# A minibinder against the lasso peptide biosynthesis B2 protein from Isoptericola

The binder covered a surface of the Isoptericola lasso peptide biosynthesis B2 protein made up of largely nonpolar strands, a leucine-rich loop near the C-terminus and parts of neighboring helices, with several basic side chains among them. Helices 3 and 4 of the 92-residue binder supplied most of the starting contacts.

Target sequence: MSGADVARRAARRLGRVPVALGAAGRVLAAEALLRTTRLPTMARLMGTPLASRDDAASAVAGPLDLSDAEARRMRAVGRVLRLSPFGSTCLRRALCAGHALRRRGPRLVVGVAKRDGVVSAHAWLVVDGVNLDPDGSVEFLPLSLGEGSVTA

Starting binder sequence: NKLKEEIIKLIKEIRKKQKKLNPKFKKFVEEILEFYEELIKDASEEELEKIKKILGLLKEAIEQYLNGKMSEKKFEFILFLMKYAYEAYRNQ

In silico complex, binder last:
């Protein structure tokens, strides 16, 4: 490996430090809220309130167009959570990703389903009408039961 | 209404199974059941179909936990999400 290659790798790593510190801040904030508040309040304070029934029902699979900055924040959240002593649960990932994307108006969805014969629960985001869910191949029943706005 | 009667029967079945749970989990399940008993009074038919599916999954989760097919952490997470989802509904 040449000295120029080493320098380029070092510069890329230094460019990731502020984004990593931001992600660590998100992870710590989510953990503090998990210990001091309930999920609806925590989701709202993280900038990703719980989705309405209509938001959850109308969301589709598909690519979400993220800017480079948004993608970097999302990747940093994933890395920090994997290293976190608190664990990388789907709820923690959704809350931290939601805060990282908070200007996009994300909504937190929670749901239940059967998966390989076993009941499970999951938390994920809806952003711009798109399910941001790495395990979106499983049909989860959203737990949101409020009435949506519907024309007769 | 037939669907409401089916849901009430399902709730009774769940109450029988929850007697085998420790007090913490029994309390969670009872709170969830009380919420749905109240909710079905005014629920649309579409909502009743969804509620029946949700409660069916709750019953299966209890069975899988009691039979050793589901970890305590996974069962607790299911109950946690179900509890807070209905709390969000109540606070709106």
């Amino acid at each position: 490996m040449s000295g120029a290659d080493v320098a380029r790798r070092a510069a890329r790593r230094l460019g990731r430090v502020p984004v990593a510190l931001g992600a660590a801040g998100r992870v710590l904030a989510a953990e503090a809220l998990l210990r001091t508040t309930r999920l609806p309040t925590m989701a709202r304070l993280m900038g990703t309130p719980l989705a309405s029934r209509d938001d959850a029902a109308s969301a589709v699979a598909g690519p979400l167009d993220l800017s480079d900055a948004e993608a970097r924040r999302m990747r940093a959240v994933g890395r920090v959570l994997r290293l976190s002593p608190f664990g990388s649960t789907c709820l923690r990932r959704a809350l931290c990703a939601g805060h990282a994307l908070r200007r996009r108006g994300p909504r937190l969805v929670v749901g239940v389903a059967k998966r390989d014969g076993v009941v499970s629960a999951h938390a994920w985001l809806v952003v711009d009408g798109v399910n941001l869910d790495p395990d979106g191949s499983v049909e989860f029943l959203p737990l949101s039961l409020g009435e949506g706005s519907v024309t007769a | 209404n037939k669907l409401k009667e089916e849901i009430i029967k399902l709730i009774k079945e769940i109450r029988k199974k929850q007697k085998k749970l420790n007090p913490k989990f029994k309390k969670f399940v009872e709170e969830i059941l009380e919420f749905y008993e109240e909710l079905i009074k005014d629920a649309s038919e579409e909502e009743l179909e969804k509620i029946k599916k949700i409660l069916g999954l709750l019953k299966e989760a209890i069975e899988q936990y009691l039979n050793g097919k589901m970890s305590e952490k996974k069962f607790e997470f299911i109950l946690f999400l179900m509890k807070y989802a209905y709390e969000a509904y109540r606070n709106q």

Each variant was made from the incumbent, the best design up to that point, and compared with it. All swaps were in the binder. The structures were predicted and the outcomes computed from their interfaces, so nothing here was measured.

1. With Q64K+L81Q, predicted affinity decreased sharply. Q64 had hydrogen-bonded to the backbone of target G117 and V119, and L81 had rested against target V110 and A121. The variant could not be placed reliably. Disturbed hydrogen bonds or a polar amide in a nonpolar site could each have been responsible.

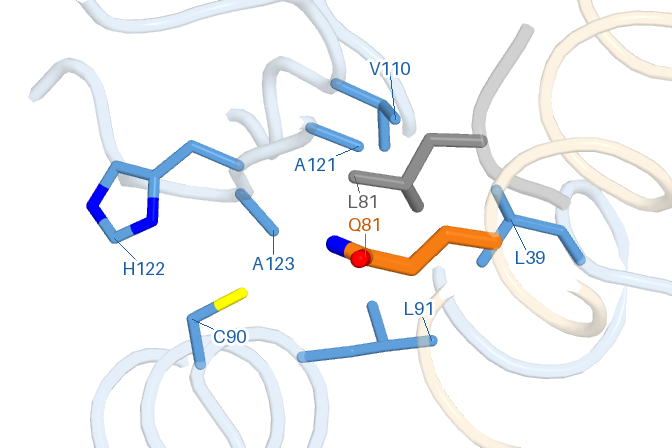
L81Q near target V110 and A121, with the old side chain in gray, the new one in orange and target residues in blue. Throughout, dashed lines are the polar contacts of just the one model drawn; the discussion ignores those that don't recur across predictions.

2. F80I was predicted to bind more weakly. On helix 4, F80 had only grazed target L91, and isoleucine made no consistent contact. Binder K53 also lost target L141, while Q64 gained contact with target V119. These small changes did not clearly explain the loss.

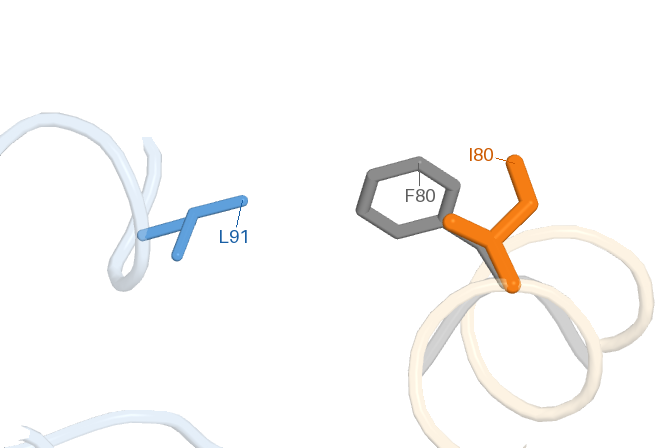
F80I beside target L91.

3. E60D+I78F gave a predicted loss. On helix 3, the shorter aspartate kept the salt bridge to target K114 but no longer lay against that residue. On helix 4, F78 met target V112 and V119, where isoleucine had met V119 and S120. The binder shifted, perhaps to accommodate the ring, and lost contacts with target L141 and P40.

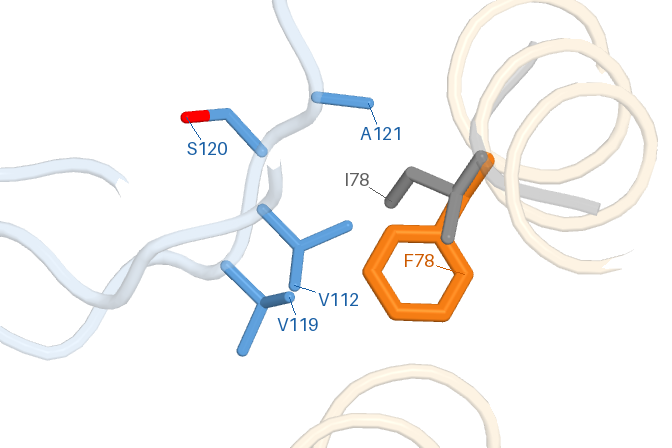
I78F with target V112, V119 and S120.

4. Predicted affinity was lower for L57I+K74N. L57, on helix 3, had reached target V112, A113, K114 and V119, whereas isoleucine, which branches nearer the backbone, reached only V112. N74 gave up the lysine's contact with target S120 and merely brushed V119. Thinner coverage of the strands was the likely cost.

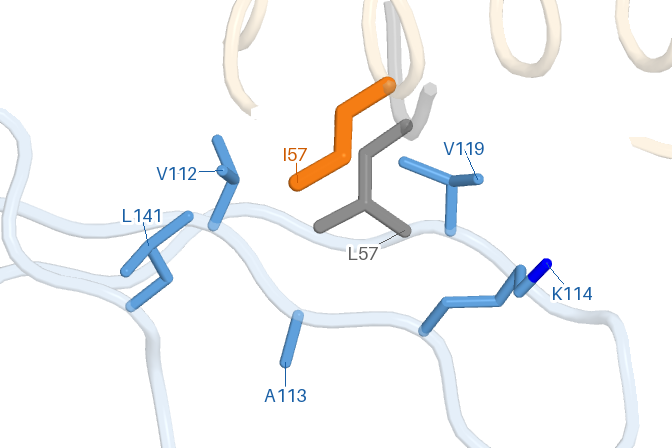
L57I with target V112, A113, K114 and V119.

5. K50Y+F80Y was predicted to bind more tightly and became the incumbent. On helix 3, Y50 kept the lysine's hydrogen bond to the backbone of target P142, lost the one to S144, and laid its ring against R53, L141 and P142. Y80 lightly touched target L34, L39, M42 and L91, and binder E46 gained a salt bridge to target R53. The broad aromatic contact at position 50 plausibly helped, although neither swap was tested alone.

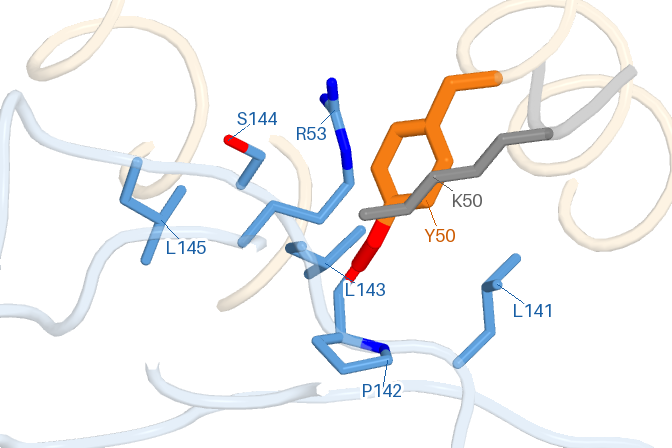
K50Y with target R53 and the loop from L141 to L145.

6. I54V+E60W+L81K+A88Y produced a large predicted loss. In the incumbent, I54 had contacted target L141 and L143, E60 had paired with target K114, and L81 and A88 had met target V110 and P40, respectively. No dependable binding arrangement emerged. A lysine in the nonpolar site at 81 was one possible cause among several.

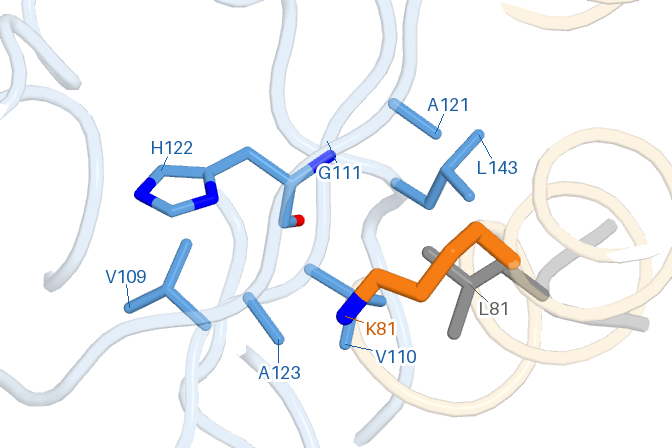
L81K laid onto the earlier design's pose, near target V110, A121 and L143.

7. E60W alone was predicted to diminish binding greatly. Tryptophan removed the charge that had paired with target K114 and added a bulky ring, and the binder's position became uncertain. This swap could thus have sufficed for the loss in variant 6, though that did not clear the other swaps there.

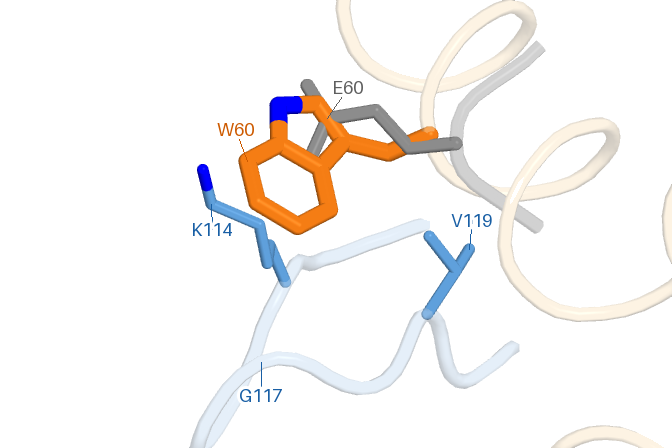
E60W with target K114, G117 and V119.

8. For E60W+Y80H, predicted affinity was far lower. Replacing Y80, with its light contacts around target L39 and L91, by histidine did not restore a credible complex. Because E60W was so damaging alone, little could be learned about the histidine.

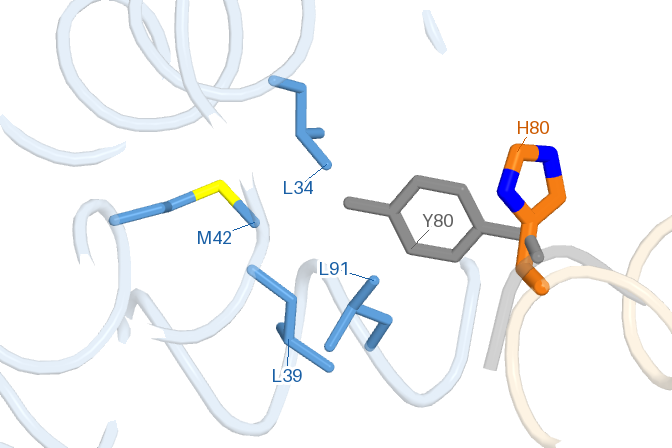
Y80H laid onto the earlier design's pose, near target L34, L39, M42 and L91.

9. With Y84E, predicted affinity increased, and the swap was carried forward. The tyrosine on helix 4 had simply leaned on target R38. Glutamate lay against both R38 and L39 of the target, forming a salt bridge with the first and a hydrogen bond to the backbone of the second. This patch appeared to favor a complementary charge over an aromatic ring.

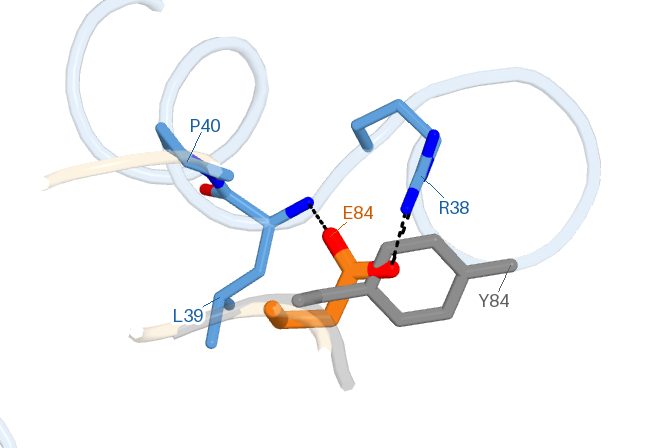
Y84E with target R38, L39 and P40.

10. F77L+L81I was predicted to bind more weakly. F77 had spanned target C90, L91 and A121, but the smaller leucine retained only A121. I81 still met target V110. The lost reach at 77 was the more visible change, though the swaps were not separated, and binder E46 and E87 also lost their contacts with target R53 and R38.

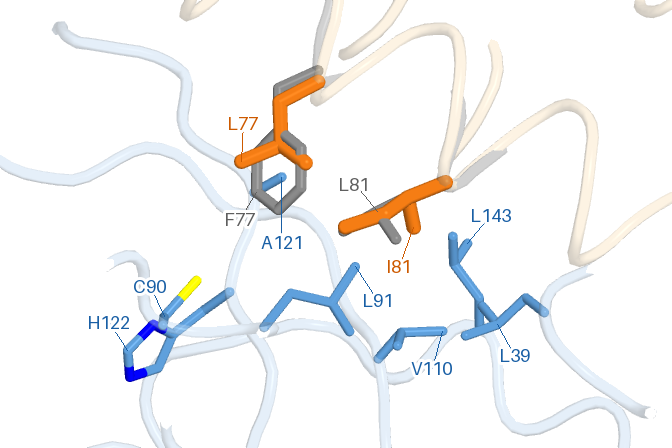
F77L+L81I with target C90, L91, V110 and A121.

11. L57A+Y80E caused a steep decrease in predicted affinity. Alanine removed most of the side chain that had met target V112, while glutamate introduced a charge where tyrosine had skimmed a nonpolar patch. Either could have hurt, and the modelled complex was too uncertain to show which.

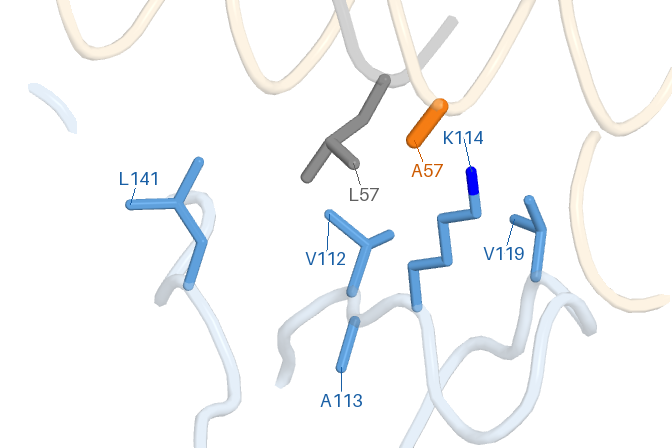
L57A with target V112, A113 and L141.

12. E60F+E84D was predicted to bind far more weakly. Phenylalanine could not form a salt bridge with target K114, and aspartate may have been too short to engage both target R38 and the L39 backbone. With no trustworthy placement of the binder, both explanations remained inferences.

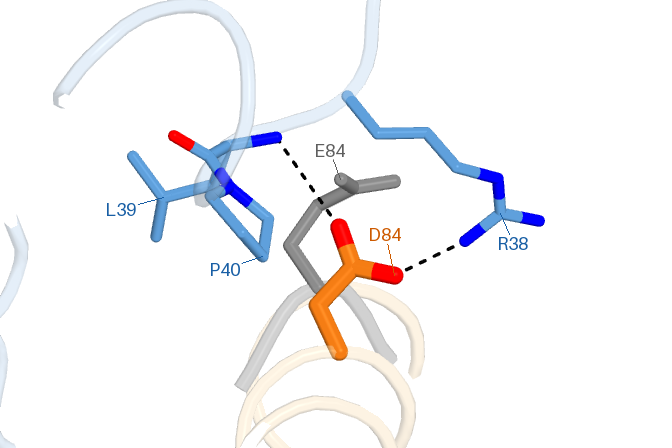
E84D with target R38, L39 and P40.

13. E60D+E84M led to a large predicted loss. As in variant 3, D60 kept the salt bridge to target K114 without the glutamate's close packing. M84 still touched target R38 but lacked the salt bridge and the hydrogen bond to target L39. Binder E46 also lost its pairing with target R53. The result suggested that both length and charge mattered at these glutamates.

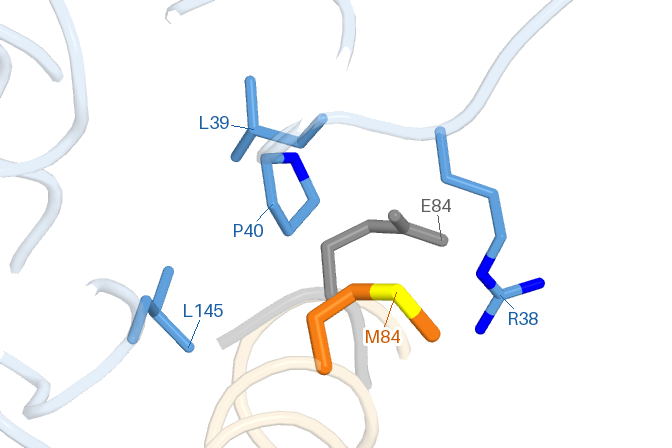
E84M with target R38, L39, P40 and L145.

14. Q92N left predicted affinity essentially unchanged, and the incumbent stayed. The binder's last residue moved its backbone hydrogen bond from target S149 to E147 and lay against E147 and G148, while binder L39 lost target L145. One peripheral arrangement seemed about as good as the other.

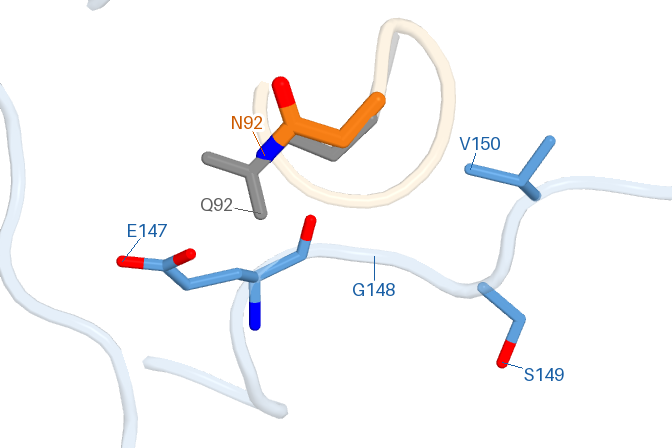
Q92N with target E147, G148, S149 and V150.

15. L39V+E47L was predicted to boost binding and became the incumbent. On helix 2, V39 gave up the contact with target L145, and L47 on helix 3 took it up, replacing a glutamate that by then only grazed target R53. Binder M82 also gained target V112. These nonpolar contacts may have outweighed a cost at binder E46, which lost its salt bridge and approached the like charge of target E147.

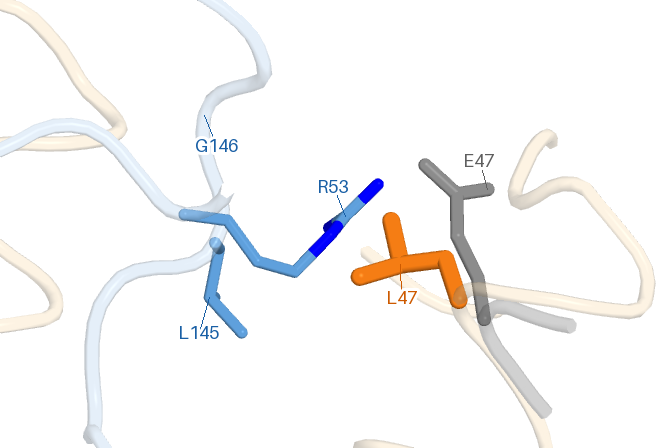
E47L with target R53, L145 and G146.

16. With F28D+Q64N+E76N+M82F, predicted affinity was higher, and all the swaps were kept. N64 preserved the hydrogen bonds to the backbone of target G117 and V119 with a shorter side chain. F82 met target L143, where methionine had met both V112 and L143. Positions 28 and 76 had no lasting target contact before or after. Binder K83 no longer sat close to the like charge of target R38, which may have helped, but the contacts did not tie the gain to any one swap.

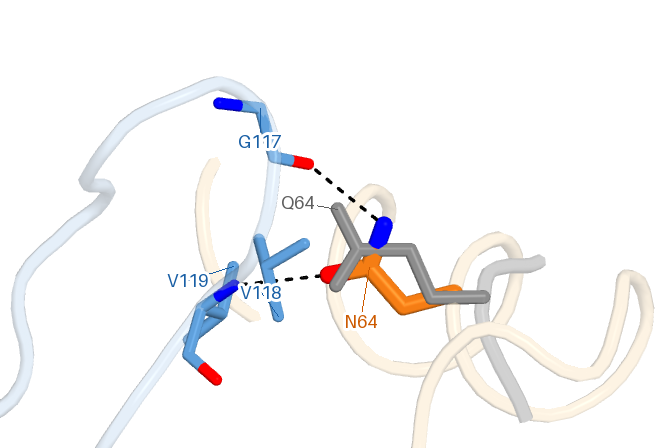
Q64N with target G117, V118 and V119.

Variant 16 was the best design overall and was predicted to bind far more tightly than the start, with a confidently modelled interface. It carried F28D+L39V+E47L+K50Y+Q64N+E76N+F80Y+M82F+Y84E.

Final binder sequence: NKLKEEIIKLIKEIRKKQKKLNPKFKKDVEEILEFYEEVIKDASEELLEYIKKILGLLKEAIENYLNGKMSEKKFNFILYLFKEAYEAYRNQ

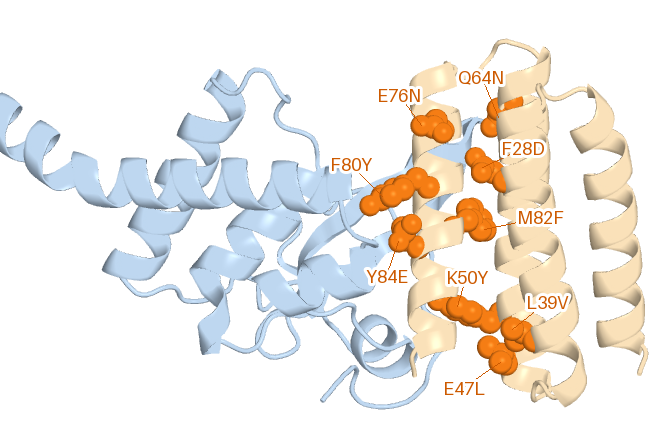
The whole final complex, with the target in pale blue, the binder in pale orange and the side chains that differ from the start as orange spheres.

The predictions favored a binder with full-sized nonpolar side chains over the target's strands and the adjoining helix: L57 against target V112, I78 against V119, L81 against V110, and F77 across C90, L91 and A121. Along the target loop from L141 to L145, they favored further nonpolar or aromatic cover, supplied by binder L47, Y50, I54 and F82. Around this core they favored glutamate at 60 for target K114 and at 84 for target R38, each supported by a single swap. At 64, either glutamine or asparagine provided an amide for the backbone of target G117 and V119. Position 80 did best as phenylalanine or tyrosine despite its light contact, and position 92 tolerated a conservative change.

The clearest things to avoid, on these predictions, were tryptophan at 60 and isoleucine at 80. Predicted losses also accompanied shortening or neutralizing either key glutamate, placing polar or charged residues at 81, trimming or rebranching L57, shrinking F77 and enlarging I78, although that evidence came from combined swaps and was less certain for any one position.